# Minibinder variants against a bacterial Xaa-Pro dipeptidyl-peptidase-like domain-containing protein

Target sequence: MQTEPIPILVPGNGTVLAGRVYGQPADPAVRRPVVLVTGSWLTVKEQMAHVYAEALAERGCTAITFDFAGFGESEGAPRQAELPSRKIADIGSAARFAATLAVSGPSGVGYLGVCASAQYALAAIAAGAPITSFASVAGWFHDPATVAPFYGGIDGVRARLDRARDAVARYRASGEVVTVPAYAEGDERAAMFLSLDYYADPARGAVPEWTNAMAELSWWHWLGFDGLTAASRVGVPTLLVHGDDCVFPGNVESVRDRLTGPVETVWSRGGQTDFYDRPEQVERAADAAAEHFRRTLGAGDA

Starting binder sequence: MKIDDENVEEVVEEVQELIRQVPDGELDVEELMEIIEEWIKETKDKKIKKVLKIYLLILEYYAEDDDDLIDI

The predicted pose of the binder on its target:
């Protein structure tokens, strides 16, 4: 029987992050692959990250989740702000911390990103984070060109940038953080306005720990982010688990083609949010990821 | 560079390379915007023109920001 996850504090970049450890060995002499796990934009560690951390722990990893600065139980202001550079810095700090754990040994630390945090993990590795093995599950990798059609092209991008500018001005003047819903089907002001049952269903992603809000200033940072070109500077062994009905499959192929080290792809059926909690998708992705991390982190005795 | 000889992906890579030079001070954001404006005038490819206009729009907002709230 697995033990329940253990709360831990993870150092951020000038902040303290709330995390959980899954599958920690009772014997301190035992080593296991150590894998950091994070989810999509605007999410908390109790959503899809929990699902994958649990699945990896069942498969012989020690998995660590955490809330990024400004989300969930972690410190950080402004709250609910999707700031790629802040998240990338948090990943770097979390990786340095995880590398100091006795269980990790000399082989280094793995990272599993679901959806949007996959592109942040890629960027963090390119920037020198001590992550030696990477897995992307239903990874969201975008750049301004590929994301703009999602938001109605140049007019929709301009409208969002205008609102972000106003939100930044208000934040600077008073500290007020203007928000929109993170998810509201049919609300064009929401961050996620399409039908995504995952975020509507309390049995799935609509958990009590999740605050359904995005700081509107986030649009400045999100719409301008390049999640693709960092791949040309990443040489660690990489697993890409994706499918034709997931987001941006062409961008995942672009990442694959740019990576400079060993890369494996696993194409699976299912839509984007099926990979967050549906048994078929999760089991196939976790099987592939655990084998990937066993092979690339577990050989560190040599 | 002849913009019409490039596909969309090649144009994006060139733009991103130039953007990386801005924080280092190797290229002013206004100079980058001028380059992109010239490419918009030169290209006959409608997809490339749309992409370049998206980047120009984002850079206009970047050029207005006098602190660290914009990610590059």
């Amino acid at each position: 029987m697995q033990t329940e996850p253990i709360p831990i504090l993870v150092p951020g970049n000038g902040t303290v992050l709330a995390g959980r450890v899954y599958g920690q060995p009772a014997d301190p002499a035992v080593r296991r692959p150590v894998v950091l796990v994070t989810g999509s934009w605007l999410t908390v560690k109790e959503q899809m990250a929990h699902v994958y951390a649990e699945a990896l722990a069942e498969r012989g990893c020690t998995a660590i989740t955490f809330d990024f600065a400004g989300f969930g139980e972690s410190e950080g202001a402004p709250r609910q702000a999707e700031l790629p550079s802040r998240k990338i810095a948090d990943i770097g700090s979390a990786a340095r911390f995880a590398a100091t754990l006795a269980v990790s040994g000399p082989s280094g630390v793995g990272y599993l990103g679901v959806c949007a945090s996959a592109q942040y993990a890629l960027a963090a590795i390119a920037a020198g984070a001590p992550i030696t093995s990477f897995a992307s599950v239903a990874g969201w990798f975008h750049d301004p060109a590929t994301v703009a059609p999602f938001y109605g092209g140049i007019d929709g991008v301009r409208a969002r940038l205008d609102r972000a500018r106003d939100a930044v001005a208000r934040y600077r003047a008073s500290g007020e953080v203007v928000t929109v819903p993170a998810y509201a089907e049919g609300d064009e002001r929401a961050a996620m306005f399409l039908s995504l049952d995952y975020y509507a269903d309390p049995a799935r992603g609509a958990v009590p720990e999740w605050t359904n809000a995005m700081a509107e200033l986030s649009w400045w940072h999100w719409l301008g982010f390049d999640g693709l070109t960092a791949a040309s500077r990443v040489g660690v062994p990489t697993l890409l688990v994706h499918g034709d009905d997931c987001v941006f499959p062409g961008n995942v192929e672009s990442v694959r083609d740019r990576l400079t080290g060993p890369v494996e792809t696993v194409w699976s059926r299912g839509g984007q949010t099926d990979f967050y909690d549906r048994p078929e998708q999760v089991e196939r992705a976790a099987d592939a990821a655990a084998e990937h991390f066993r092979r690339t982190l577990g050989a560190g005795d040599a | 560079m002849k913009i019409d000889d490039e596909n969309v992906e090649e144009v994006v890579e060139e733009v991103q390379e130039l953007i990386r030079q801005v924080p280092d001070g190797e290229l002013d954001v206004e100079e980058l915007m001028e380059i992109i404006e010239e490419w918009i005038k030169e290209t006959k490819d409608k997809k490339i023109k749309k992409v370049l206009k998206i980047y120009l729009l984002i850079l206009e907002y970047y050029a207005e920001d006098d602190d660290d709230l914009i990610d590059i």

All structures and outcomes described here are computed, and none has been measured experimentally.

## Variant 1

Changing binder leucine 57 to aspartate, glutamate 64 to aspartate, aspartate 67 to serine and aspartate 71 to glutamate is strongly disfavored by the calculation relative to the starting design, the initial baseline. No reliable complex emerges. Leu57, in the binder's third helix, normally rests against target Ile154, Val157, Arg158 and Leu161, a largely nonpolar patch where a charge is probably costly. The salt bridges from binder positions 64 and 67 to target Arg165 and Arg172 are also at risk.

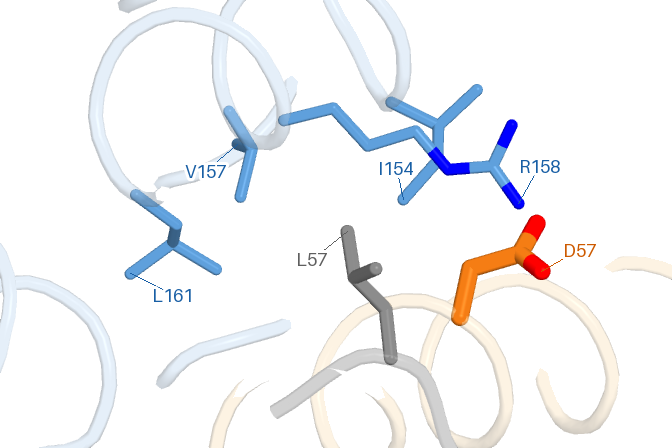
Leucine 57 to aspartate near Ile154, Val157, Arg158 and Leu161, with the old side chain gray, the new one orange and target residues blue. Dashes in these pictures mark polar contacts in a single prediction; some don't hold up in repeat predictions, and the text doesn't count them.

## Variant 2

Isoleucine 58 to serine, glutamate 64 to leucine, leucine 69 to phenylalanine and isoleucine 70 to proline are together strongly disfavored. The binder cannot be placed with confidence. Serine may be too small and polar to replace Ile58 against target Pro144 and Gly224, and the edits at 69 and 70 alter residues that meet target Trp220.

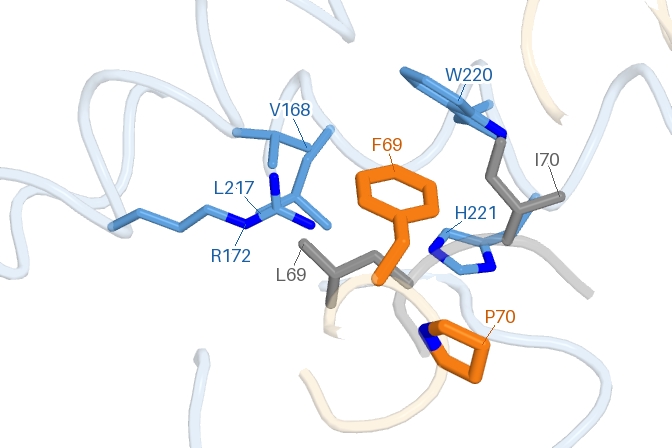
Leucine 69 to phenylalanine and isoleucine 70 to proline near target Val168, Trp220 and His221.

## Variant 3

With glutamate 13 to valine, leucine 57 to asparagine and isoleucine 58 to threonine, the design is again heavily disfavored, and its placement is uncertain. Valine cannot form Glu13's salt bridge from the first helix to target Arg258. Polar groups at 57 and 58 probably suit the hydrophobic surface opposite them poorly.

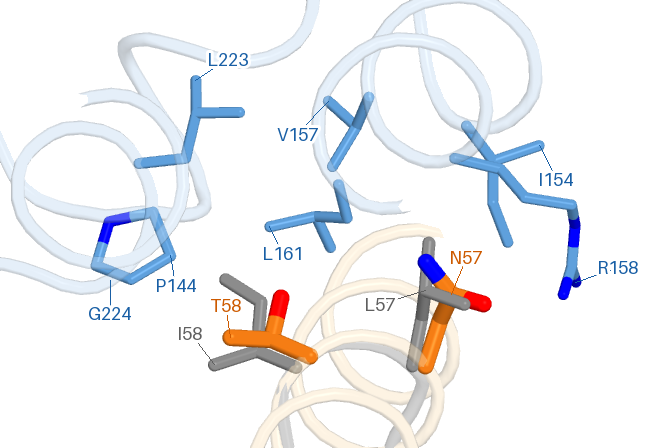
Isoleucine 58 to threonine and leucine 57 to asparagine, superposed on the earlier pose, near target Pro144, Ile154 and Leu161.

## Variant 4

Combining lysine 53 to phenylalanine, leucine 57 to lysine, tyrosine 61 to serine and isoleucine 70 to asparagine is strongly disfavored. No dependable pose results. Lys57 would bring a positive charge near target Arg158, while Ser61 lacks the ring that lies against target Leu161, Arg165 and Trp220.

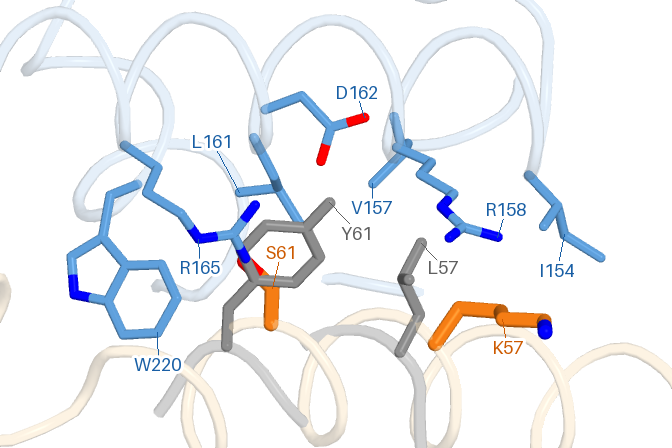
Tyrosine 61 to serine and leucine 57 to lysine near target Arg158, Leu161 and Trp220.

## Variant 5

Lysine 50 to glutamate, isoleucine 58 to leucine, tyrosine 62 to leucine and aspartate 65 to methionine are jointly favored by the calculation. Leu58 keeps target Pro144 and Gly224 and adds Leu161. Leu62 reaches target Trp220, where the tyrosine had no stable contact. Met65 trades a salt bridge to target Arg172 for packing against Arg165, Val168 and Trp220. Binder position 50 stays off the interface, and Tyr61 loses target Arg165. Broader nonpolar coverage plausibly explains the gain, though no edit is isolated. All four carry forward as the new baseline.

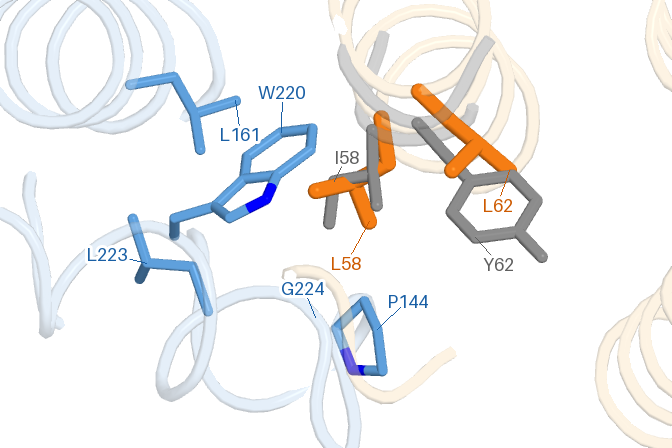
Isoleucine 58 to leucine and tyrosine 62 to leucine near target Pro144, Leu161 and Trp220.

## Variant 6

Glutamate 13 to alanine, tyrosine 61 to phenylalanine and leucine 69 to isoleucine are, as a set, neither favored nor disfavored. Phe61 gives up a hydrogen bond to target Asp162 but gains Ala164 and Arg165. Ala13 loses the salt bridge to target Arg258, as does binder Glu9, and Ile69 retains target Val168 but not Trp220 or His221. Gains and losses may cancel, and the baseline stands.

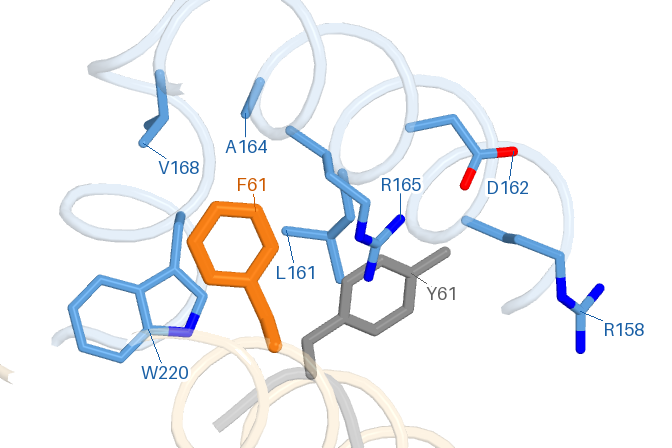
Tyrosine 61 to phenylalanine near target Leu161, Asp162, Ala164 and Trp220.

## Variant 7

The calculation disfavors arginine 20 to leucine, leucine 58 to tyrosine, methionine 65 to leucine and leucine 69 to glutamine. Binder position 20 loses its hydrogen bond to target Thr229. Tyr58 exchanges target Pro144 and Leu161 for Trp220, Leu65 keeps only Trp220, and Gln69 shifts to target Arg172. Thinner hydrophobic packing is a likely cause.

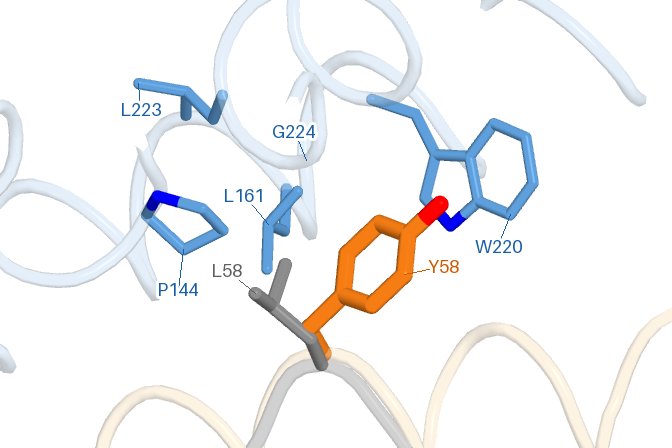
Leucine 58 to tyrosine near target Pro144, Leu161 and Trp220.

## Variant 8

A variant with glutamate 13 to aspartate, tyrosine 55 to valine, leucine 58 to isoleucine and leucine 62 to phenylalanine is strongly disfavored. Asp13 and Phe62 preserve their contacts, but Val55 falls short of target Pro144 and Ile58 misses target Leu161. These modest losses may not fully explain so large a drop.

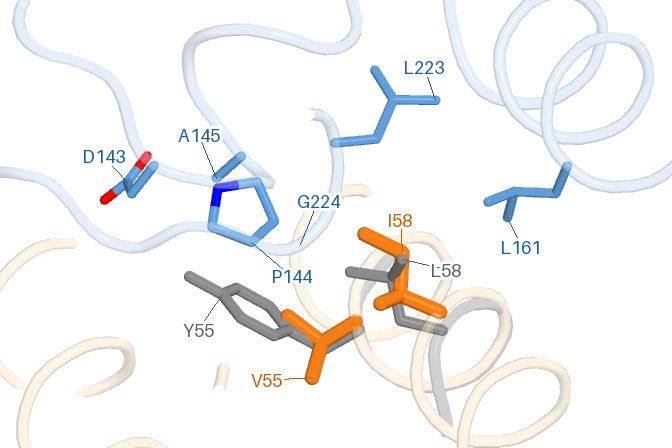
Leucine 58 to isoleucine and tyrosine 55 to valine near target Pro144 and Leu161.

## Variant 9

Leucine 57 to phenylalanine, leucine 58 to glutamine, aspartate 67 to asparagine and leucine 69 to tyrosine leave the design heavily disfavored. The model finds no trustworthy arrangement. Asp67 has no stable contact in this baseline, so suspicion falls on the three interface leucines, replaced by bulkier or more polar residues.

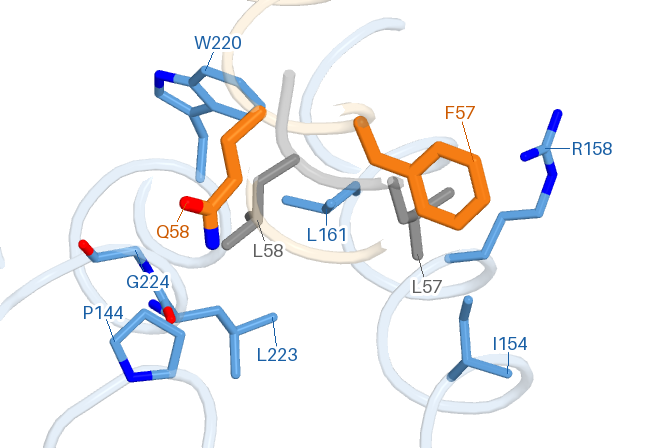
Leucine 58 to glutamine and leucine 57 to phenylalanine near target Pro144, Ile154 and Leu161.

## Variant 10

Changing glutamate 9 to tryptophan, isoleucine 54 to tyrosine, leucine 58 to methionine and leucine 69 to asparagine is strongly disfavored. Trp9, Tyr54 and Met58 all touch more of the target, but Asn69 abandons target Val168, Trp220 and His221. The first helix also loses its salt bridges to target Arg258 and its hydrogen bond to Thr229. Added bulk apparently does not compensate.

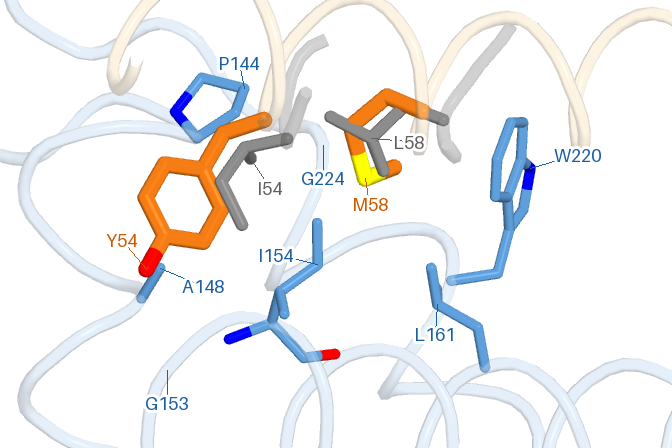
Leucine 58 to methionine and isoleucine 54 to tyrosine near target Pro144, Ala148, Ile154 and Trp220.

## Variant 11

Glutamate 9 to asparagine, valine 12 to phenylalanine and leucine 57 to isoleucine are strongly disfavored in combination. Asn9 loses the salt bridge to target Arg258, and Ile57 loses target Val157 and Leu161, while Phe12 settles against target Ala145. Variant 6 tolerates similar losses, so the contacts do not account for the size of this decline.

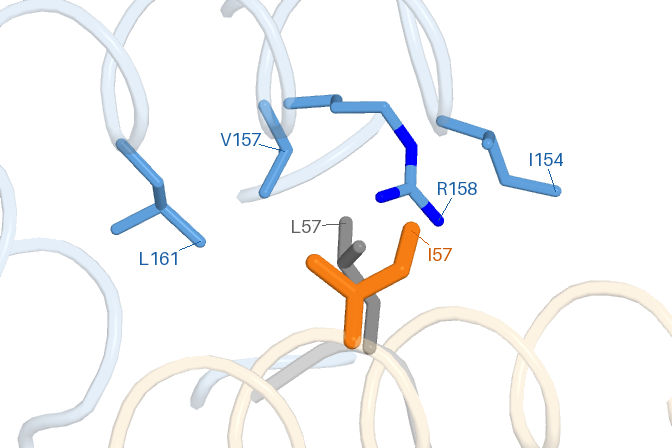
Leucine 57 to isoleucine near target Ile154, Val157, Arg158 and Leu161.

## Variant 12

With glutamate 9 to leucine, lysine 53 to leucine, leucine 69 to methionine and isoleucine 72 to tyrosine, the design is disfavored. Terminal Tyr72 finds a new patch including target Pro78, Leu83 and Tyr171, while Leu53 still only grazes target Ile154. Met69 keeps just target Trp220, and Leu9 cannot pair with target Arg258; these losses may outweigh the new packing.

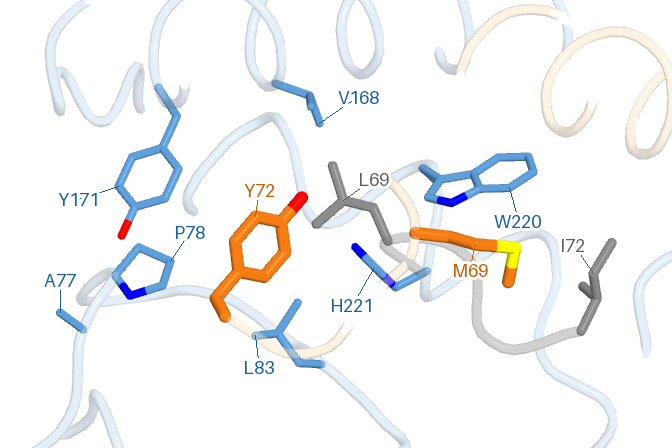
Isoleucine 72 to tyrosine and leucine 69 to methionine, with the old binder superposed on the new pose, near target Pro78, Tyr171 and Trp220.

## Variant 13

The calculation strongly disfavors valine 51 to tryptophan, leucine 69 to valine and aspartate 71 to isoleucine. Trp51 reaches only target Ala145, as the valine does. The short Val69 loses steady contact altogether, and Ile71, newly against target Trp220, seems unable to substitute.

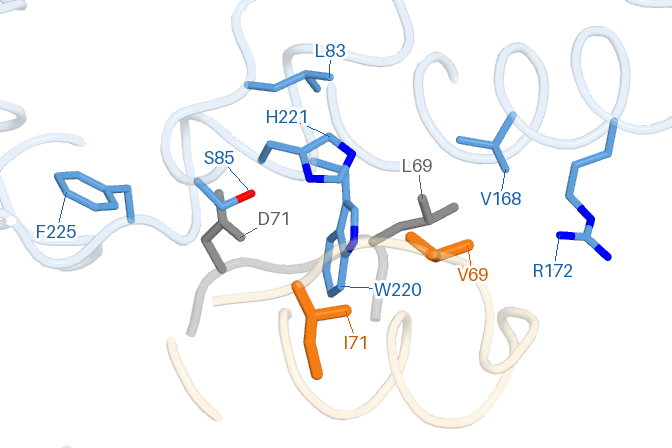
Leucine 69 to valine and aspartate 71 to isoleucine near target Val168, Trp220 and His221.

## Variant 14

Arginine 20 to valine, isoleucine 54 to valine, leucine 58 to phenylalanine and isoleucine 72 to valine are together disfavored. Phe58 extends to target Val157, Trp220 and Leu223, and Val72 meets target Leu83 and Arg86. However, Val54 loses target Ile154, and neither binder Gln16 nor Val20 retains target Thr229, which may offset the larger footprint.

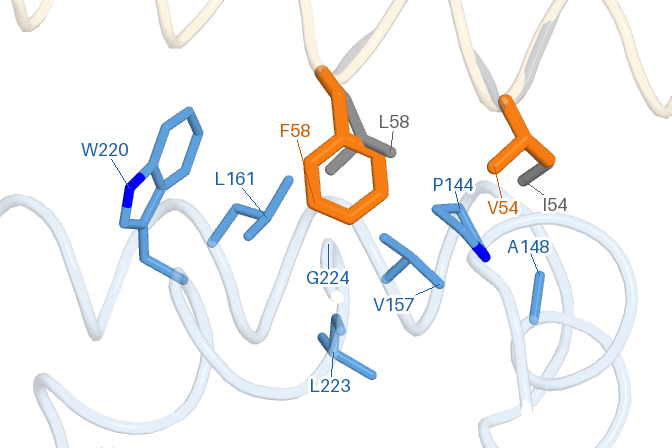
Leucine 58 to phenylalanine and isoleucine 54 to valine near target Pro144, Ala148 and Trp220.

## Variant 15

Changing glutamate 13 to aspartate, arginine 20 to glutamine, leucine 57 to valine and glutamate 60 to arginine is disfavored. Asp13 still pairs with target Arg258, but Gln20 loses target Thr229 and the shorter Val57 touches only target Ile154. Arg60 makes no stable contact and may be repelled by target Arg158.

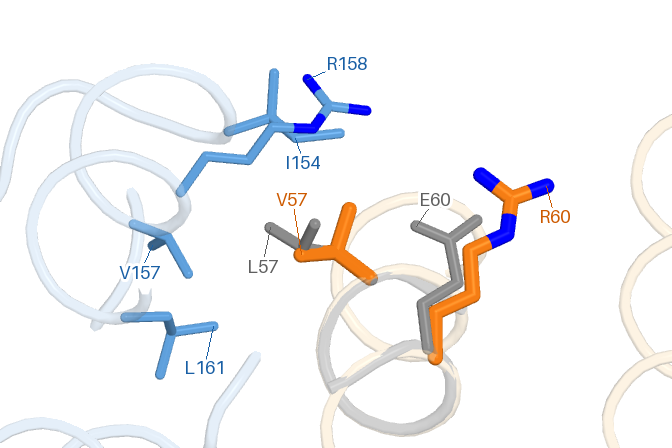
Leucine 57 to valine and glutamate 60 to arginine near target Ile154, Arg158 and Leu161.

## Variant 16

Tyrosine 55 to lysine, leucine 57 to phenylalanine, leucine 58 to asparagine and tyrosine 61 to arginine prove strongly disfavored. The complex is not reliably modelled. Charged and polar side chains probably spoil the third helix's nonpolar face, and Arg61 would lie near target Arg165.

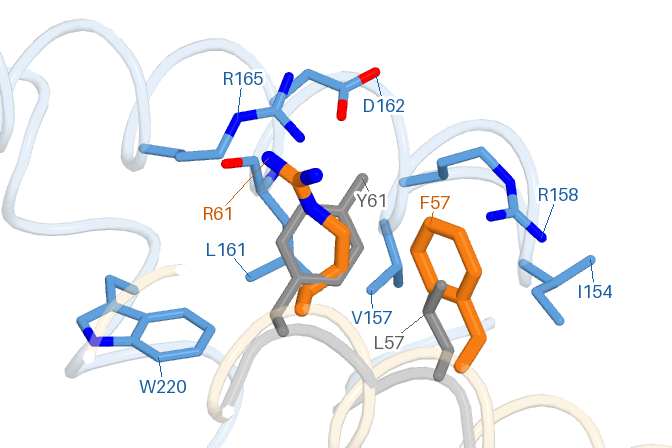
Tyrosine 61 to arginine and leucine 57 to phenylalanine, superposed on the earlier pose, near target Ile154, Leu161 and Arg165.

## Variant 17

Tyrosine 61 to phenylalanine, isoleucine 70 to arginine and isoleucine 72 to leucine are favored by the calculation. Phe61 again contacts target Leu161, Ala164, Arg165 and Trp220. In the binder's tail, Arg70 exchanges packing on target Trp220 for a backbone hydrogen bond to Arg172. Leu72 lies against target Pro78, Val168, Tyr171 and Arg172, where the isoleucine had no stable contact.

As in variant 6, binder Leu58 gains target Leu223 and a backbone hydrogen bond to Trp220, while Leu57 loses target Val157 and Leu161 and Glu9 loses its salt bridge. The anchored tail may explain the better outcome here, but so may keeping Glu13 and Leu69. All three edits carry forward.

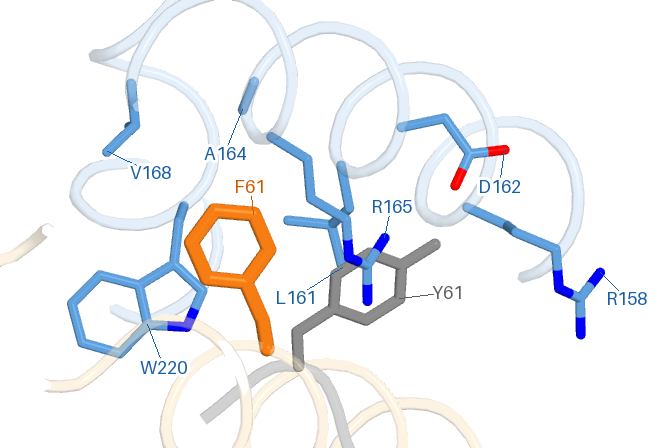
Tyrosine 61 to phenylalanine near target Leu161, Ala164, Arg165 and Trp220.

## Resulting design and target preferences

Variant 17, which includes the edits of variant 5, is the best overall. It is favored over the starting design, and its interface is predicted with confidence.

Final binder sequence: MKIDDENVEEVVEEVQELIRQVPDGELDVEELMEIIEEWIKETKDKKIKEVLKIYLLLLEFLAEMDDDLRDL

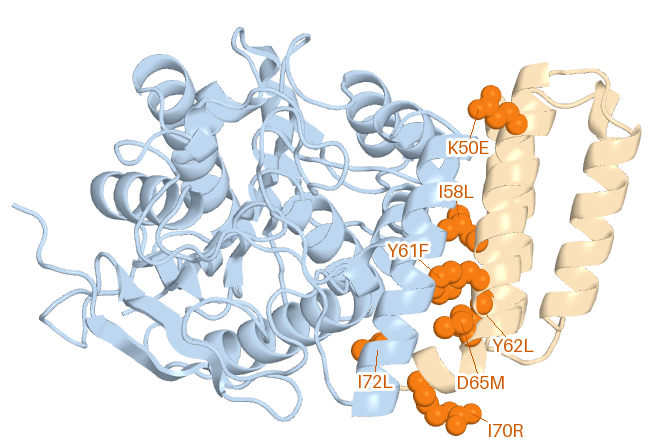
The whole final complex, with the target pale blue, the binder pale orange and side chains that differ from the start as orange spheres.

Because edits always come in groups, preferences at single positions are inferences. The predictions favor a continuous nonpolar face on the binder's third helix: Ile54, Tyr55, Leu57 and Leu58 over the target's Pro144, Ile154 and Leu161 region, then Phe61, Leu62, Met65 and Leu69 around target Val168 and Trp220. Leucine at binder position 72 extends this coverage to target Pro78 and Tyr171. At the edges, the favored designs keep acidic Glu13 and Glu64 opposite target Arg258 and Arg165, and Arg20 hydrogen-bonded to target Thr229.

The predictions argue against polar or charged residues at binder positions 57, 58, 61 and 69, and against shortening 57 or 69 to valine. Aromatic residues at 57, 58 and 69 appear only in disfavored variants, even when they add contacts. Leucine is the best-supported choice at those three sites, with phenylalanine or tyrosine at 61.